User: The site on this target, the probable RNA methyltransferase RlmN from Desulfurellales, features a tyrosine on a strand, near lysines and leucines. How do substitutions in a 91-residue minibinder play out there?

Target: MIDIMSLEYDELKSILIGLGYEKYRAEQIFSFLYKQRIEGFDDITVLKKEVRRQLKEQFFIYKIEEKTSYAADDGTKKYLFKLNDGMLIESVLIPMEANRFTICVSTQAGCRMGCKFCATGRMGFKRNLSTSEIVSQVVYILKVNNLKTANVVYMGMGEPLDNYENTVKSIKILSDDRGLSISKRRITLSTAGITPGVNKLKKDLPNINMALSLHSIISKKRSMIMPINDTYPIDEVLNELKDFPMPRRKRITFEYVMIKGINDTKDDLKALLKVMSNFKCKLNIIPLNKHDLLGTKFEPTPMDRIEEFADYLRNKGMFVTIRKSKGSSINAACGMLATKAS

Starting binder: DDDDEEFREALREVLRELVDKYFEGKITKKNFFVLLLFLFFRLNPNEKQAAIFFRVLAELLKERGENYKKIMKEIFKFFDFDDSYFDEVFN

Advisor: Every structure and outcome here is computed, and nothing is measured. Each variant is built on the running best and compared with it, beginning with the starting binder.

User: What does F38M do in the binder's second helix?

Advisor: It is predicted to destabilize the complex. The phenylalanine lies against target T68, K78, Y79, L80 and E90. Methionine keeps K78 and L80 and reaches Y70, but loses the rest as the binder shifts. The broad ring probably covers this patch better.

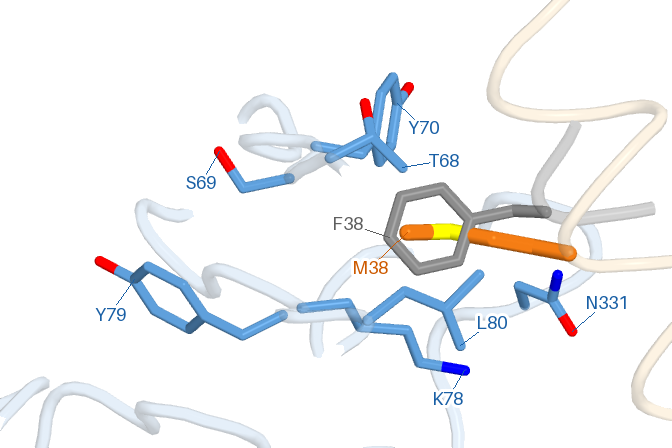
F38M near target T68, Y70, K78 and L80, with the old side chain gray, the new one orange and target residues blue. In every panel, a dashed line is a polar contact in that particular model; only those that persist from model to model count as bonds in the text.

User: And F38M together with A51K and K70E?

Advisor: This variant also ranks worse. Binder M38 meets only target Y70 and K78. Binder positions 51 and 70, in the third and fourth helices, make no lasting target contact before or after, so the new charges find no partners there.

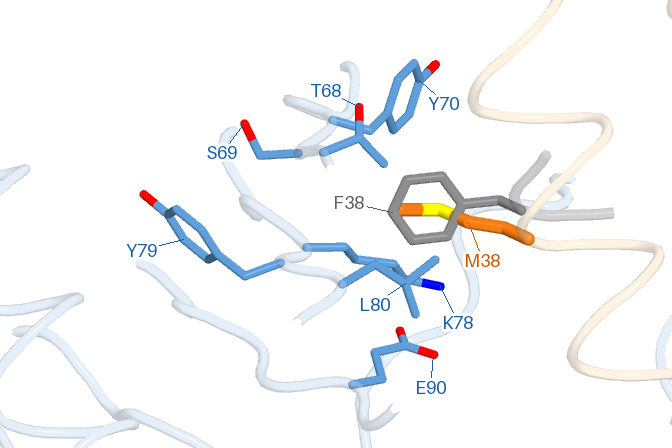
F38M with target Y70, K78, L80 and E90.

User: How about N31L, R42L and N44S?

Advisor: The predicted effect is negative. Binder L31 stays against target Y70, but leucine at 42 cannot form arginine's salt bridge to target E90, and the binder's loop residue 44 lets go of target M123. Losing the charge pair is a plausible cost, though it is not isolated.

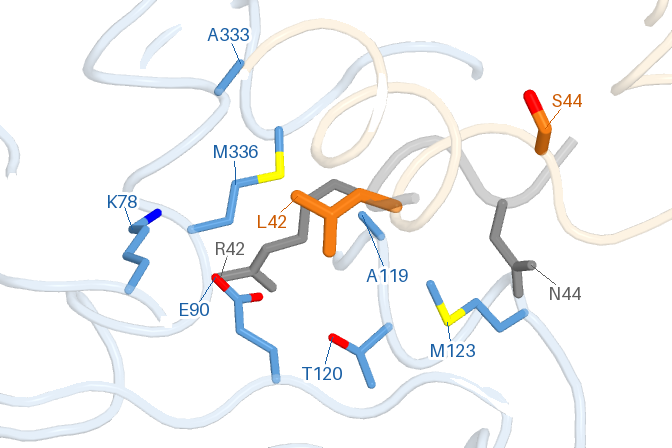
R42L and N44S near target E90, M123 and M336.

User: What about F7M, L35F and L39E?

Advisor: That gives a poorer predicted binder. Position 7 in the first helix loses target G295, while binder F35 retains target Y70. Binder E39 grazes target H291 and L294, and a charge may be unwelcome beside that leucine.

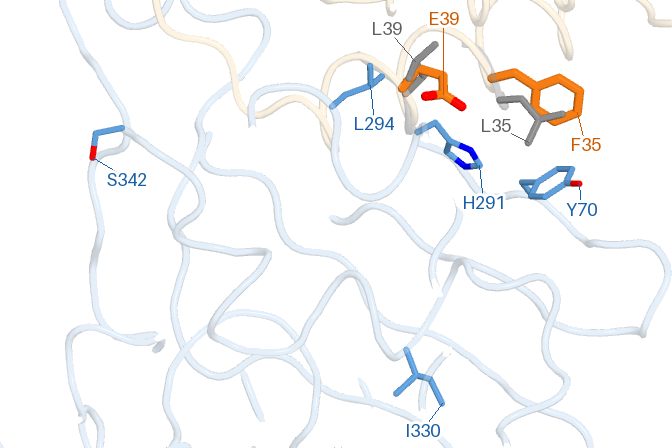
L35F and L39E near target Y70, H291 and L294.

User: Suppose the substitutions are F41R, R42E and D80K?

Advisor: The variant ranks far worse, and its placement is too uncertain to read contacts from. Originally, binder F41 sits among target L80, L88, I89 and M157, an oily setting for arginine. Binder R42 pairs with target E90, and binder D80 with target K67 and K82, so both charge reversals could turn attraction into repulsion.

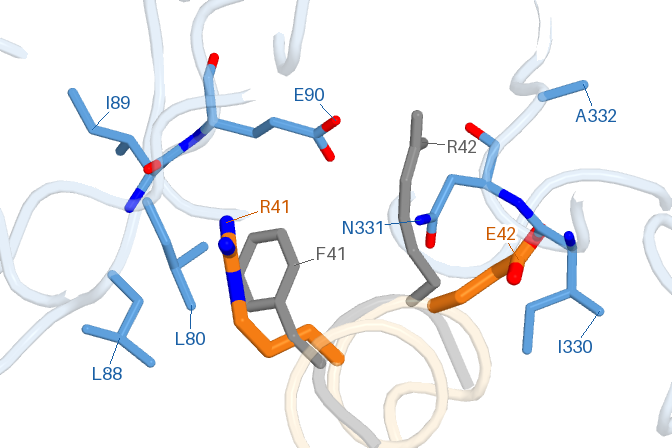
F41R and R42E, overlaid on the earlier design's pose, near target L80, L88 and E90.

User: What happens with F38E, F78W and D80E?

Advisor: It is predicted to bind worse. Binder E38 gains a hydrogen bond to target Y70 and a salt bridge to K78, but gives up L80 and sits near the like-charged E90. Binder W78 keeps its backbone hydrogen bond to target K67, and binder E80 keeps the lysine pairings. The new polar bonds may not repay the lost hydrophobic cover.

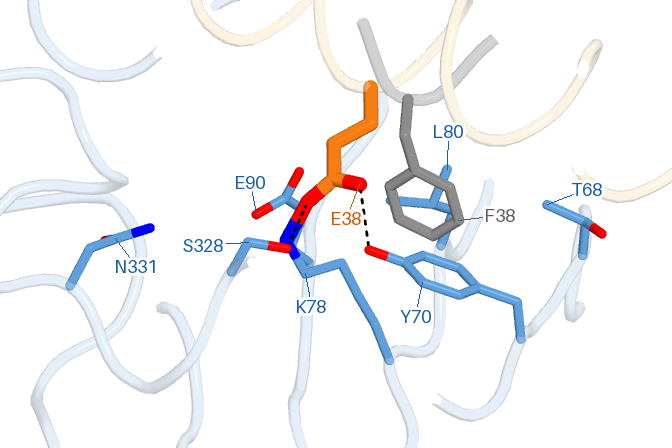
F38E among target Y70, K78, L80 and E90.

User: And D3Y, F78N and D80A?

Advisor: The predicted effect is strongly negative. Binder D3 loses its salt bridge to target K297, and binder D80 loses those to K67 and K82. Binder N78 only brushes target K67, without the backbone hydrogen bond. Removing anchors at both ends of the site could explain the drop.

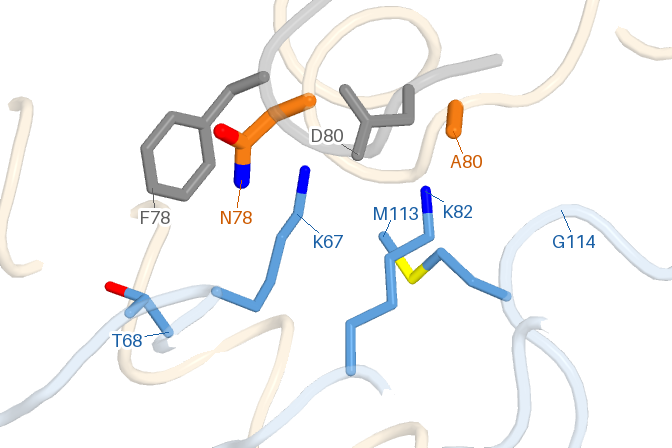
F78N and D80A near target K67, K82 and M113.

User: How does F38M fare alongside F7L and E17I?

Advisor: The result is a much poorer predicted binder. Binder L7 merely skims target G295, and position 17 loses its faint contact with target H291. Binder M38 holds target K78 and L80, while binder V34 slips off target Y70. Contact thins on both helices, which may compound the damage.

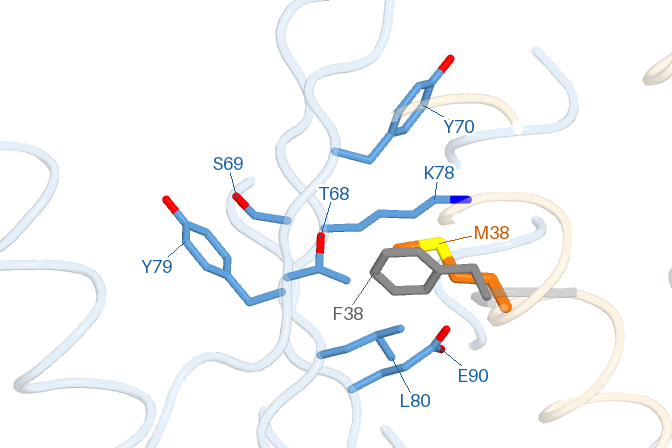
F38M beside target T68, Y70, K78 and L80.

User: What about A10Q, V34S and F38M?

Advisor: This combination is predicted to stabilize the complex and becomes the running best. Valine at 34 rested against target T68 and Y70; serine hydrogen-bonds to T68, as does binder K30 in the adjusted pose. Binder M38 spans target S69, Y70, K78 and L80, and binder Q10 lightly reaches target L294, G295 and T296. Since F38M alone ranks worse, the gain presumably depends on one or both companions.

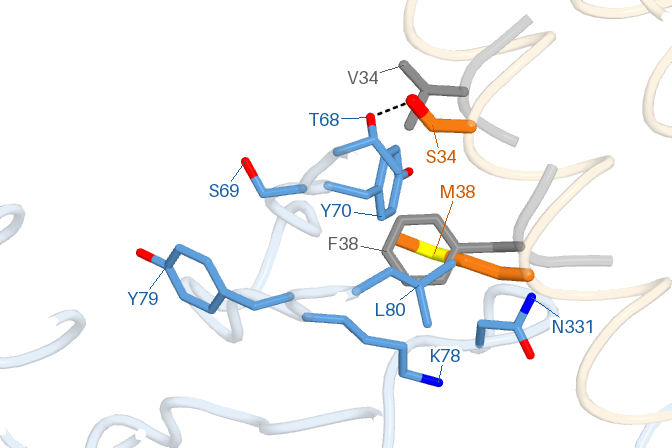
V34S and F38M near target T68, S69, Y70 and L80.

User: What does V14I do in the first helix?

Advisor: The predicted effect is about neutral, so V14 stays. Either side chain rests against target H291. Binder Q10 settles closer to target L294, but the extra bulk brings no evident benefit.

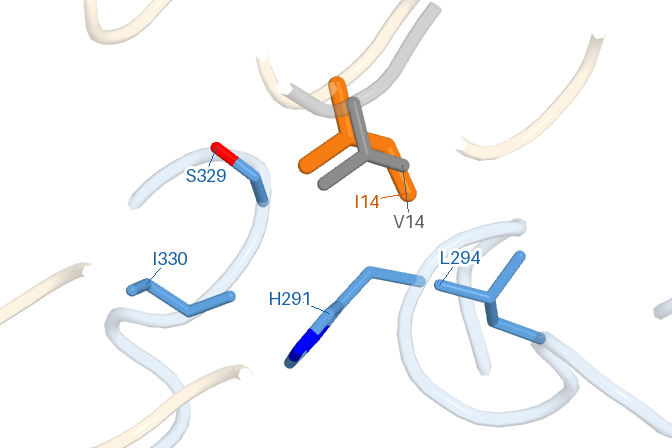
V14I near target H291 and L294.

User: And F41V?

Advisor: It is a better predicted binder and takes over as the running best. Valine retains target L80, L88 and M157 while giving up I89 and C111, and binder L37 now reaches target L88. A compact hydrophobic residue may let the second helix seat more comfortably, even with fewer contacts of its own.

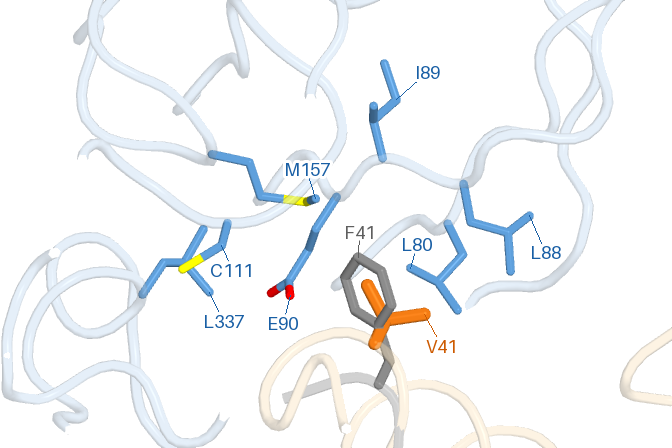
F41V among target L80, L88, C111 and M157.

User: What comes of L18P, L37N and F78M?

Advisor: They are predicted to destabilize the complex severely, leaving no reliable pose. In the running best, binder L18 touches target I330, L37 lies against target K67, L80 and L88, and F78 against target T68. Proline could disrupt the first helix, and asparagine suits a leucine patch poorly, but their effects cannot be separated.

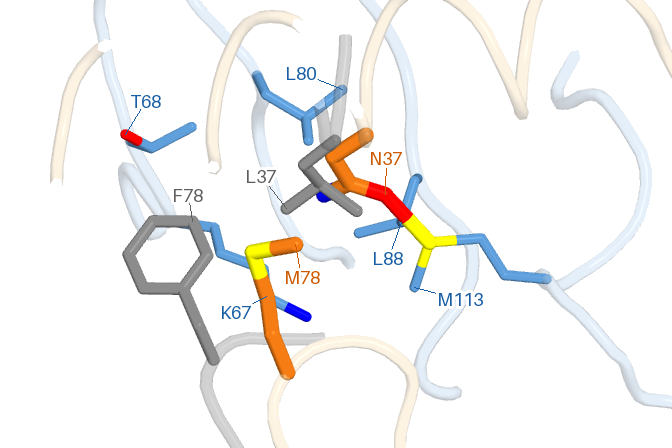
L37N and F78M with target K67, T68, L80 and L88.

User: How about K30D, S34V and L37F?

Advisor: This variant is predicted to bind much worse. Binder D30 loses lysine's hydrogen bonds to target T68 and the S69 backbone, and V34 regains target Y70 but cannot hydrogen-bond to T68. Binder F37 keeps leucine's partners, yet the pose moves and the first helix loses its contacts with target G295 and K297. Lost polar bonds, added bulk or both may be responsible.

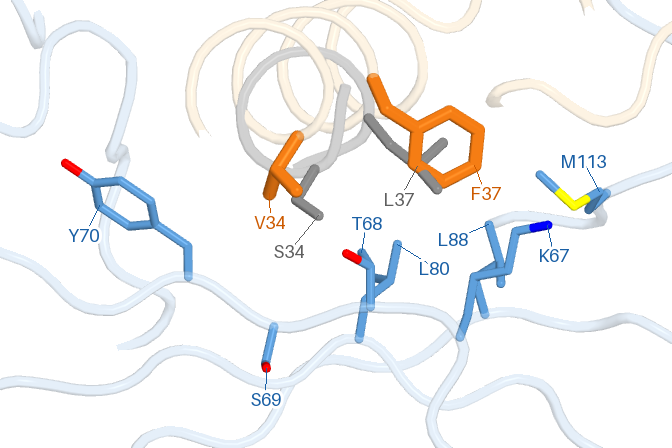
S34V and L37F near target T68, Y70, L80 and L88.

User: What does F78Y do in the fourth helix?

Advisor: It ranks worse. The backbone hydrogen bond to target K67 persists, and a hydrogen bond to target T68 replaces phenylalanine's packing there. The contacts do not clearly explain the decline, though burying a hydroxyl can cost more than its bond returns.

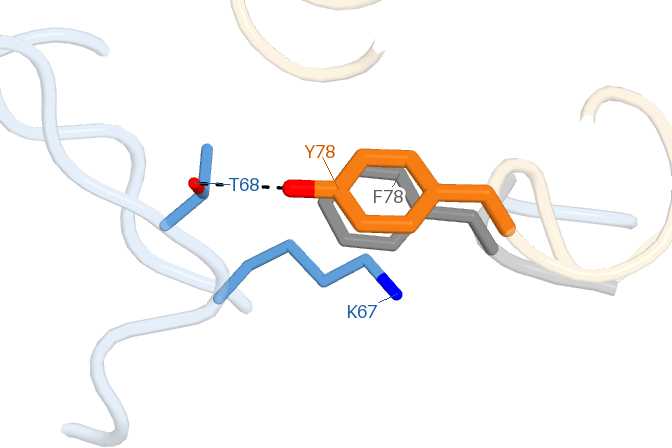
F78Y beside target K67 and T68.

User: Which design is best overall?

Advisor: The one carrying A10Q, V34S, F38M and F41V, which ranks far better than the start and has a confidently predicted interface.

Final binder: DDDDEEFREQLREVLRELVDKYFEGKITKKNFFSLLLMLFVRLNPNEKQAAIFFRVLAELLKERGENYKKIMKEIFKFFDFDDSYFDEVFN

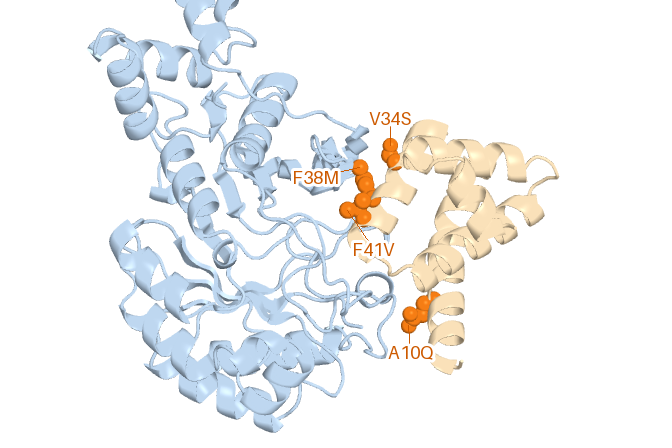
The final complex, with the target pale blue, the binder pale orange and side chains that differ from the start as orange spheres.

User: What does this target want from a binder?

Advisor: The predictions favor a second helix that lays hydrophobic side chains across the target's strands: L35 on target Y70, and L37, M38 and a compact V41 around target L80 and L88. M38 is favored only in the company of Q10 and S34. Binder K30 and S34 supply hydrogen bonds to target T68, where binder F78 is preferred to tyrosine.

Along the first helix, F7, L11 and V14 cover target H291, L294 and G295, while Q10 hydrogen-bonds to the neighboring target backbone. Complementary charges frame the interface: binder R42 with target E90, binder D80 with target K67 and K82, and binder D3 with target K297.

The predictions disfavor removing or reversing those charges, putting polar residues on the leucine patch and placing proline within a helix, although that evidence comes from combined substitutions.